User: The target is a bacterial pyridoxamine 5'-phosphate oxidase family protein.

Target sequence: MLGILSSDEIEDLLRTEFIARLGCHADGRTYVVPITYAYDGESLIGHSADGLKLRMMRRNPFVCVEIDHMDNFANWRSVIAQGRFEDLKGEAAAAALIVLRERFKPAHVSETSQPAQSLHPGESETHAGNGSLHLYRIHLEEKTGRFERR

Starting minibinder: DKDIDIVRRGGLDLIDDLIKNMDLYSDDSLFMFVYILAGIANNIEDKKKLKEHKKALQKLFLKFAKRMAKRHGVTLEEFKKMFAAYAEAMDNQ

Folding the sequences together gives this model.
């Protein structure tokens, strides 16, 4: 059966997932990238280095996000939301840091986590964390959800 | 400035929580938070406050490295390279 998610089902998916696909557009360029997020009931909270997505969102704050959960090809849920980027500073950034901490703190029912694959050290030696870090939010304005359930 | 200092203090509180409650966090969450905290360090202009933040972050990093050694058999040098690779991937998004 194919259908439309209720508001409660949309909110449940936003609260339970960790990865969104962020779509941004500026200067005739479209860019889609996975982001790690925490949902605070209104916005997605994220973090970014000074990269392409942050530069694009600063030029054009209107974005699209997609969140999904795939059990298999015939059983899945997906949410698409229109959003507005906000760069966070001061108290708002500190509050965002707390939201991230609270989302990722409880590990009692942790998924099996594997360490990063061993990387050959000679080819990838760079300075870790060289750029400034920015905390941001995406205000979610319009949300639609779809599902397949067999 | 004032905005940077507020975030810096929030970062120190997060470091303290991660050190005290590390068992509640997955390895992936710890990689992410150490990356965030390193990025906060890059925002700090006051050299005394930067030194304080880096000292706290080093304690966290070493505790995380010891956990990785115990759980997965990596040396401190291997762990540093794993983190550097993670940070490079995150910087390039």
């Amino acid at each position: 059966m194919l259908g439309i998610l209720s508001s409660d089902e949309i909110e449940d998916l936003l609260r339970t997932e960790f990865i969104a696909r962020l779509g941004c557009h500026a200067d005739g360029r479209t860019y889609v990238v996975p982001i790690t997020y925490a949902y605070d009931g209104e916005s997605l909270i994220g973090h970014s280095a000074d990269g392409l997505k942050l530069r694009m969102m600063r030029r054009n704050p209107f974005v699209c996000v997609e969140i999904d959960h795939m059990d298999n090809f015939a059983n899945w849920r997906s949410v698409i939301a229109q959003g507005r980027f906000e760069d966070l500073k001061g108290e708002a950034a500190a509050a965002a840091l707390i939201v991230l901490r609270e989302r990722f703190k409880p590990a009692h029912v942790s998924e099996t986590s594997q360490p990063a694959q061993s990387l050959h050290p000679g080819e990838s030696e760079t300075h870790a964390g060289n750029g400034s870090l920015h905390l941001y939010r995406i205000h979610l304005e319009e949300k639609t959800g779809r599902f397949e359930r067999r | 400035d004032k905005d940077i200092d507020i975030v810096r203090r929030g970062g120190l509180d997060l470091i303290d929580d991660l050190i005290k409650n590390m068992d509640l966090y997955s390895d992936d969450s710890l990689f992410m938070f150490v990356y965030i905290l390193a990025g906060i360090a890059n925002n700090i202009e006051d050299k005394k406050k930067l030194k304080e933040h880096k000292k706290a972050l080093q304690k966290l990093f070493l505790k995380f490295a010891k956990r990785m050694a115990k759980r997965h058999g990596v040396t401190l040098e291997e762990f540093k390279k794993m983190f550097a690779a993670y940070a490079e991937a995150m910087d390039n998004q």

All structures and outcomes here are computed predictions, with no lab measurement behind them.

What do the binder substitutions L14A and G39L do?

Advisor: L14, in helix 1, rests against target L97 and R101, while G39, in helix 2, grazes target G131, S132 and L133. Predicted binding is greatly reduced, and no reliable pose emerges. Alanine may give up useful packing, or leucine may crowd a spot where glycine fits.

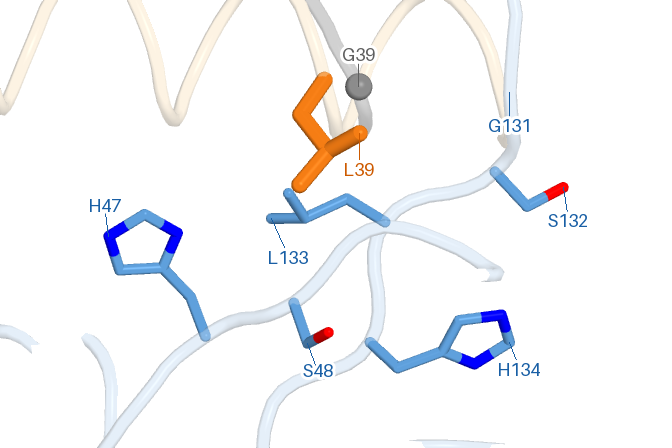
G39L is overlaid on the earlier pose near target G131, S132 and L133, with the old residue gray, the new one orange and the target blue. The close-ups each come from a single predicted structure, whose polar contacts are dashed; the description keeps to bonds found in a majority of the models.

User: What about I6Y with F83Y?

Advisor: I6 lies against target G90 and E91, and F83, in helix 4, brushes target A128. The pair brings a large predicted loss. Both tyrosines keep those partners and Y6 adds a hydrogen bond to E91, but binder Y25 loses target F104 and binder N42 loses its bond to target G129. The larger side chains may disturb the fit elsewhere.

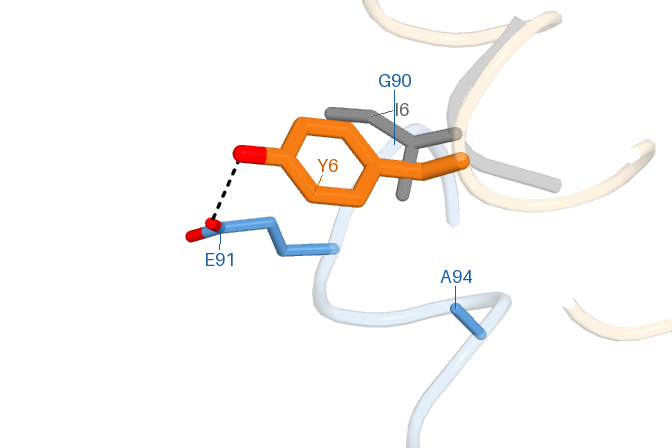
I6Y is shown beside target G90, E91 and A94.

User: How do Y25E and M32F fare?

Advisor: Y25, in the loop after helix 1, contacts target F104 and K105, and M32, in helix 2, also meets F104. The calculation strongly disfavors this variant and cannot place it reliably. Losing one ring and adding another may spoil the packing around F104.

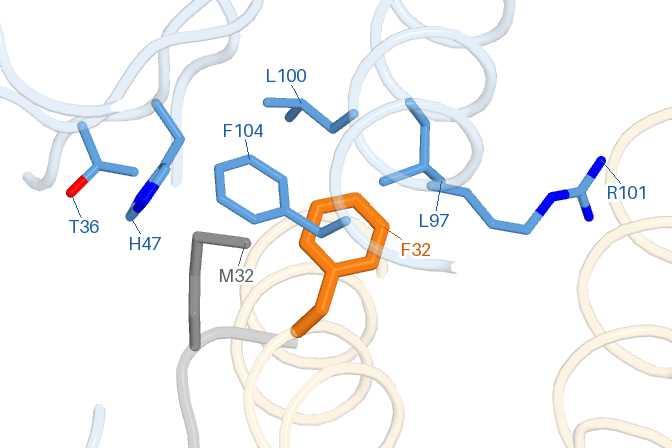
M32F is overlaid on the earlier pose near target H47, L100 and F104.

User: And L14F with D28Y?

Advisor: L14 touches target L97 and R101, whereas D28, in helix 2, has no steady partner. The modelled interaction gets much weaker. Yet F14 keeps both contacts and Y28 hydrogen-bonds to target T36, so the contacts do not explain the loss.

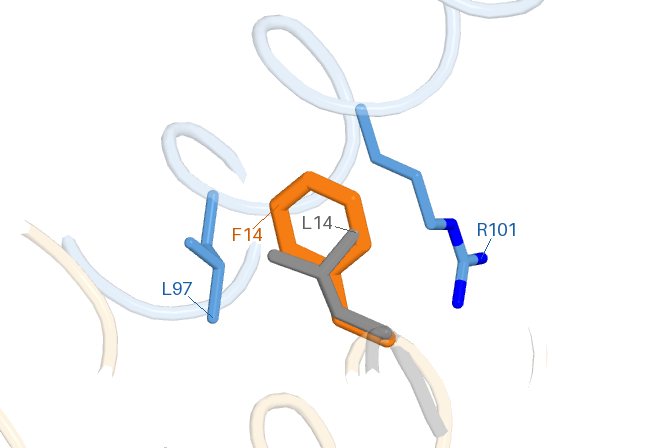
L14F appears with target L97 and R101, the old binder overlaid on the new pose.

User: What happens with L24D and Q58N?

Advisor: L24, at the end of helix 1, leans on target K105, and Q58, in helix 3, has no lasting target contact. Predicted binding is improved, and this variant becomes the template for further substitutions. D24 still touches K105, and its negative charge may suit the lysine, although no salt bridge appears. Binder Y25 trades target F104 for R101, and binder M82 gains target L119. Neither substitution can be credited alone.

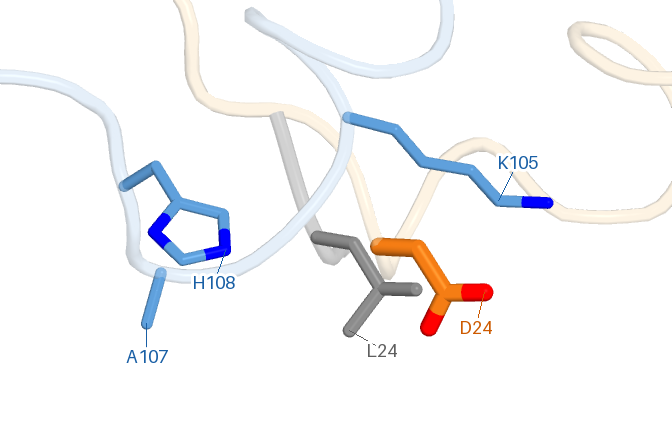
L24D is shown with target K105, A107 and H108.

User: On that template, what do Y25D and Y35L do?

Advisor: Y25 now meets target R101 and K105, and Y35, in helix 2, covers the target strand residues H47 and L133. There is a large predicted loss, with no dependable pose. The smaller side chains probably cannot replace the broad surfaces of the rings.

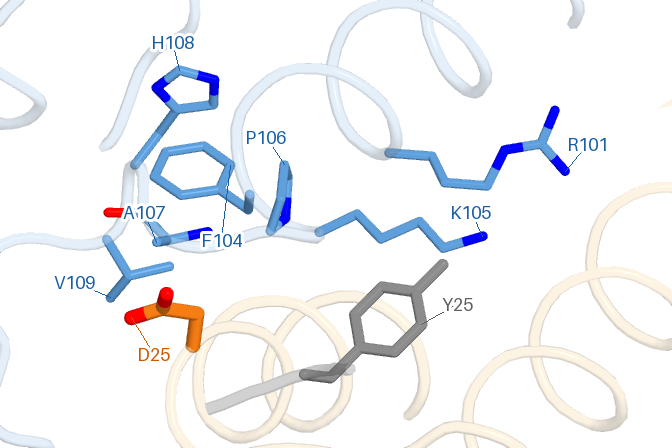
Y25D is overlaid on the earlier pose near target R101, F104 and K105.

User: How about G39A with N42L?

Advisor: G39 skims target G131, S132 and L133, while N42, also in helix 2, hydrogen-bonds to the backbone of target G129 and G131. Predicted binding is sharply reduced, and the binder's placement becomes uncertain. A leucine side chain cannot make those bonds, and even alanine may be too large at position 39.

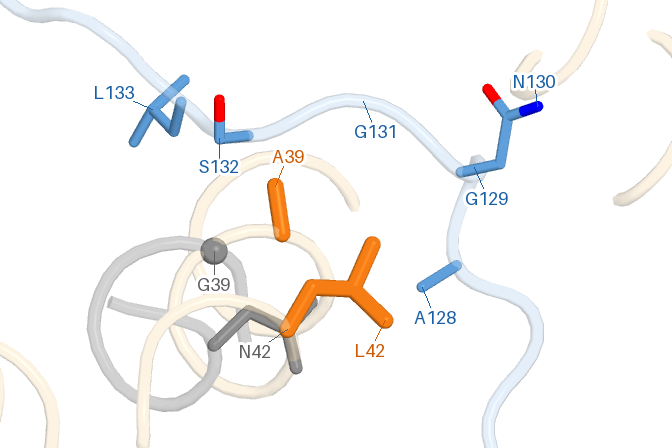
N42L and G39A are shown along target residues A128 to L133.

User: What follows from I36F and Q93N?

Advisor: I36, in helix 2, sits against target H47 and L133, and the terminal Q93 touches target V33. The pair is heavily disfavored by the calculation, which finds no convincing pose. A rigid ring may not fit where isoleucine does, though the shorter terminal side chain could also contribute.

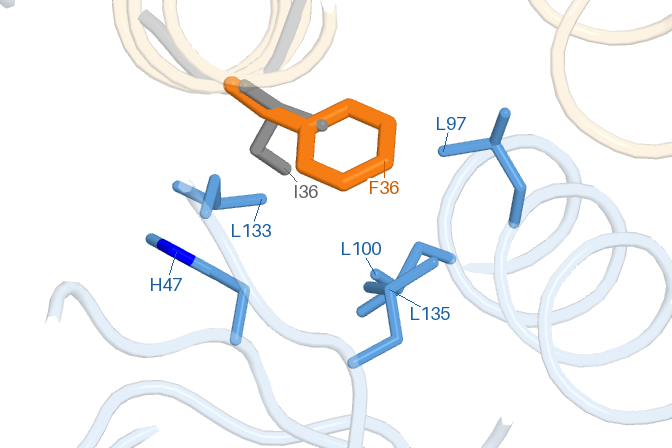
I36F is overlaid on the earlier pose among target H47, L97, L100 and L133.

User: And Y25K with F61M?

Advisor: Y25 lies against target R101 and K105, and F61, in helix 3, just reaches target T126. The modelled interaction gets far weaker, leaving no trustworthy pose. Lysine could repel those positive neighbors, but variants with acidic residues here also lose, so the missing ring is the simpler inference. Each carries a second substitution, which leaves some doubt.

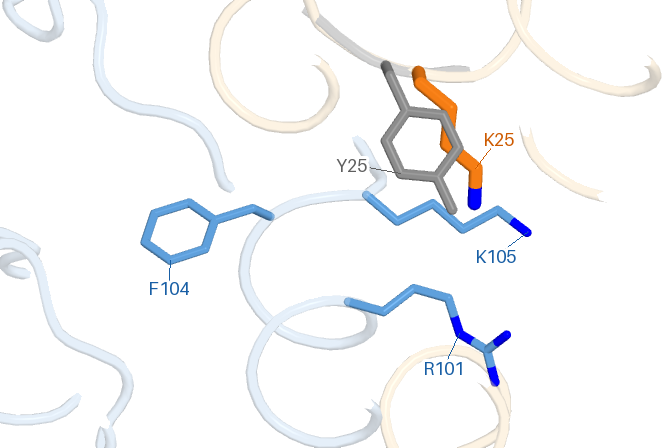
Y25K is overlaid on the earlier pose beside target R101, F104 and K105.

User: What do D24N and A38P do?

Advisor: D24 contacts target K105, and A38, within helix 2, lightly touches target A128. The result is a large predicted loss, without a reliable pose. Proline probably distorts the main contact helix, and asparagine removes a charge that may complement K105.

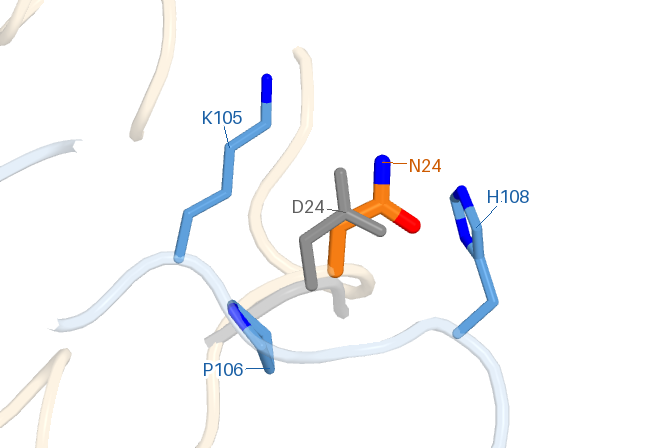
D24N is shown with target K105, P106 and H108.

User: What about S29A with V34L?

Advisor: Both are in helix 2, where S29 grazes target F104 and V34 has no steady target contact. The calculation favors the pair, so both join D24 and N58 in the template. Their own contacts stay the same, but binder Y25 regains F104 and binder Q93 forms a backbone hydrogen bond with target K53. Alanine and leucine form helices more readily than serine and valine, so they may steady helix 2.

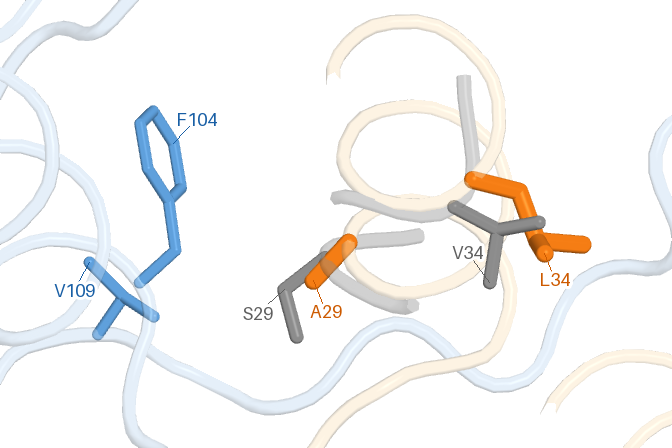
S29A and V34L are shown with target F104 and V109.

User: How do K2E and E78Q compare with this template?

Advisor: Neither K2, in helix 1, nor E78, in helix 4, consistently touches the target. Predicted binding is essentially unchanged, and the template stays. The pose shifts and binder N42 loses its packing against target G131, but the new residues find no partners either, which may be why their charge matters little.

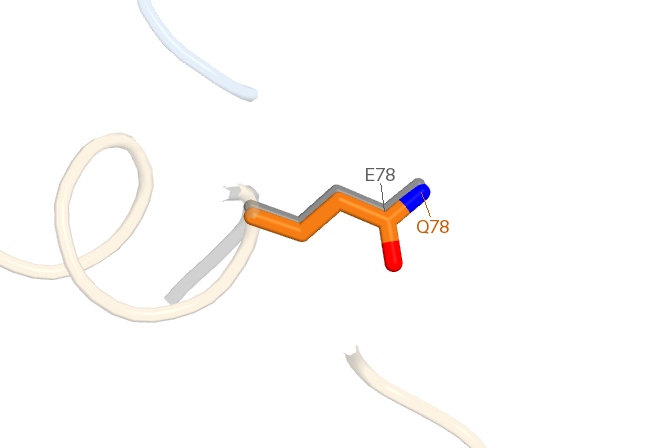
E78Q is shown with no target residue close enough to draw.

User: And D17E with A29S?

Advisor: D17, in helix 1, touches target R101 and forms a salt bridge with target K105, while A29 brushes target F104. Predicted binding is greatly reduced, with no credible pose. Glutamate keeps the charge but may be too long for that bridge, and restoring serine may undo part of the earlier gain.

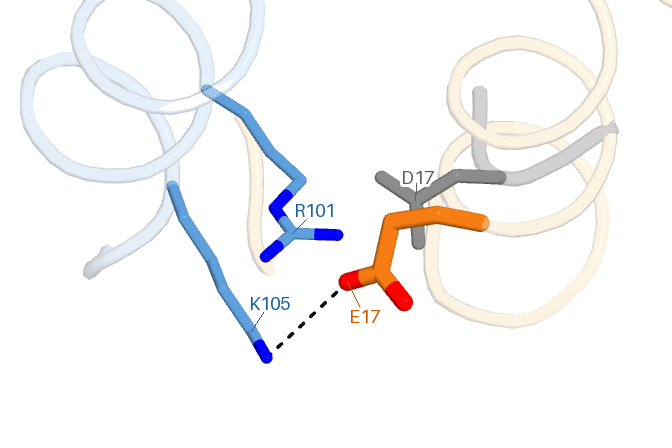
D17E is shown beside target R101 and K105.

User: What happens with K81E and F83E?

Advisor: In helix 4, K81 skims target S124 and F83 rests on target A128. The modelled interaction becomes much weaker. Neither glutamate holds a target contact, the pose moves, and binder Q93 loses its bond to target K53. Replacing a hydrophobic ring with a charge may unseat this helix.

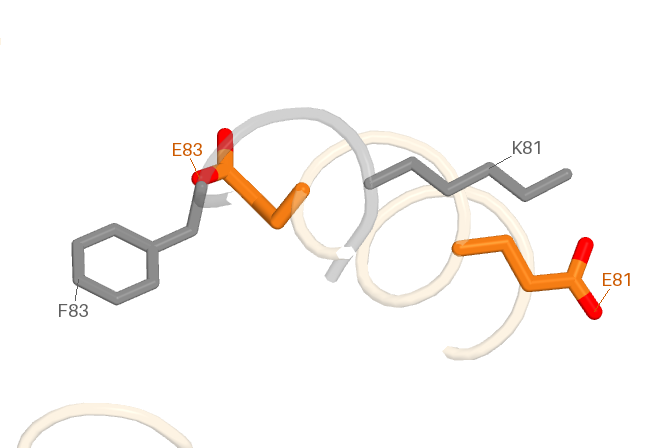
F83E and K81E appear with the old binder overlaid on the new pose and no target residue near enough to draw.

User: How do M32T and Y35Q fare?

Advisor: M32 spans target H47 and F104, and Y35 covers target H47 and L133. A large predicted loss follows, and the binder cannot be placed with confidence. Smaller, more polar side chains probably cover this patch poorly.

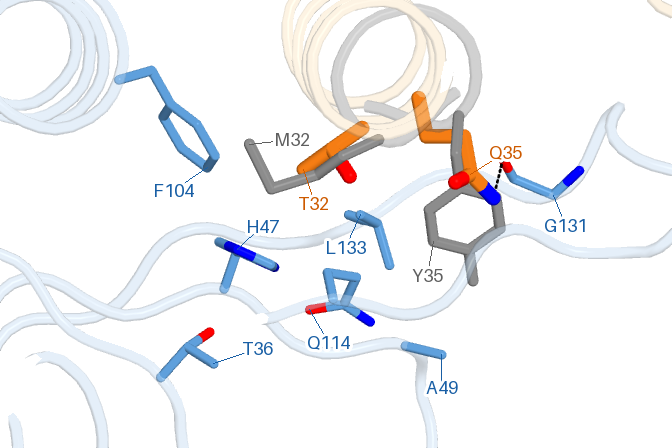
Y35Q and M32T are shown with target H47, F104 and L133.

User: What about M32Q with A38W?

Advisor: M32 meets target H47 and F104, while A38 grazes target A128 and G129. This variant is strongly disfavored by the calculation. Q32 keeps F104 but loses H47, and W38 reaches target H127. New contacts form elsewhere, but binder D3 and I6 lose target K89 and G90, respectively. Glutamine may be too polar here, or tryptophan may strain the fit.

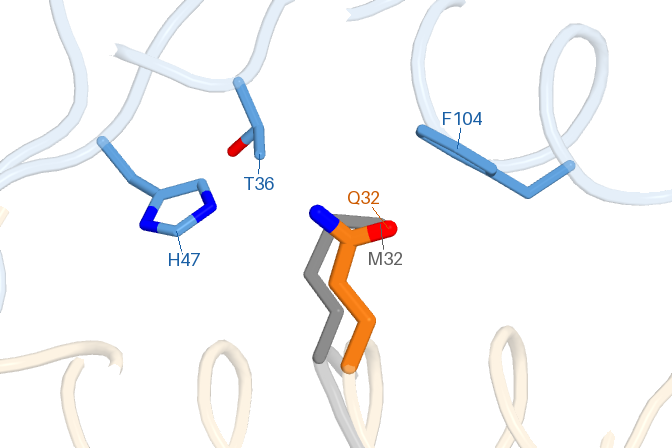
M32Q is shown with target T36, H47 and F104.

User: And D17N with Q93N?

Advisor: D17 touches target R101 and pairs with target K105, and Q93 has its backbone hydrogen bond with target K53. Predicted binding drops steeply. The pose shifts, N17 keeps R101 without the salt bridge, and N93 has no steady contact. Either lost link could be responsible.

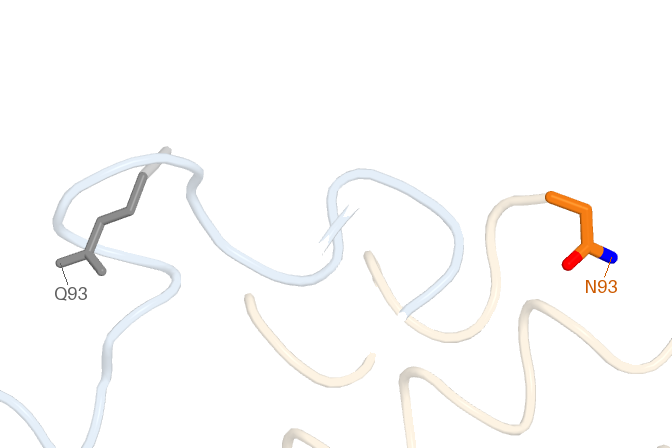
Q93N appears with the old binder overlaid on the new pose and no target residue within drawing range.

User: What do A38G and N43D do?

Advisor: A38 brushes target A128 and G129. N43, in helix 2, lies against target S132 and hydrogen-bonds to it and to the backbone of target L133. There is a clear predicted loss, though smaller than the others. G38 has no steady contact, and D43 keeps S132 but loses L133. Aspartate lacks asparagine's hydrogen-bond donor, which may explain the missing bond, and glycine may loosen the helix.

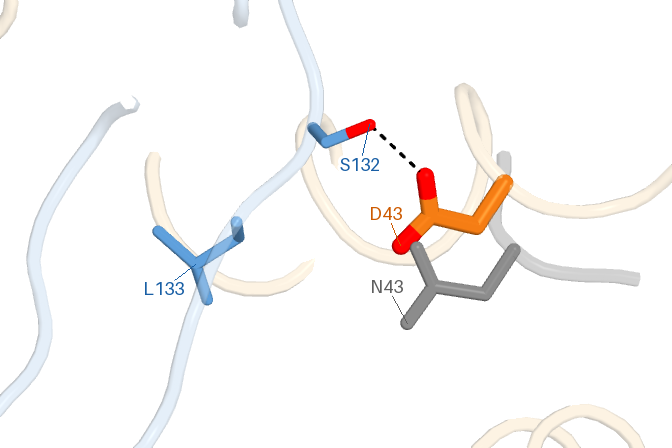
N43D is shown beside target S132 and L133.

User: Which design is best overall?

Advisor: The template carrying L24D, Q58N, S29A and V34L is best, with improved predicted binding over the start.

Final sequence: DKDIDIVRRGGLDLIDDLIKNMDDYSDDALFMFLYILAGIANNIEDKKKLKEHKKALNKLFLKFAKRMAKRHGVTLEEFKKMFAAYAEAMDNQ

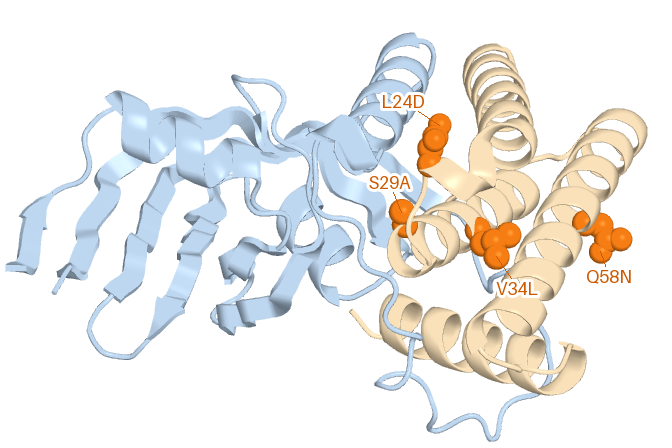
The final complex shows the target in pale blue and the binder in pale orange, with side chains that differ from the start as orange spheres.

User: What does this target want from a binder?

Advisor: The predictions favor hydrophobic and aromatic side chains along binder helix 2, with M32, F33, Y35 and I36 covering target H47, L100, F104 and L133. Farther along, they favor the amides of binder N42 and N43, which hydrogen-bond to the target stretch from G129 to L133. Around target R101 and K105, they favor a tyrosine at binder position 25 and aspartates at 17 and 24. Binder I6, L14, F83 and Q93 supply the outer contacts.

The predictions also favor keeping binder G39 and A38, along with helix-forming residues at 29 and 34. They disfavor extra bulk at snug positions, polar replacements for the packing residues, and proline or glycine at 38, and an added contact alone does not ensure a predicted gain. Because the substitutions come in pairs, each preference at a single position remains an inference.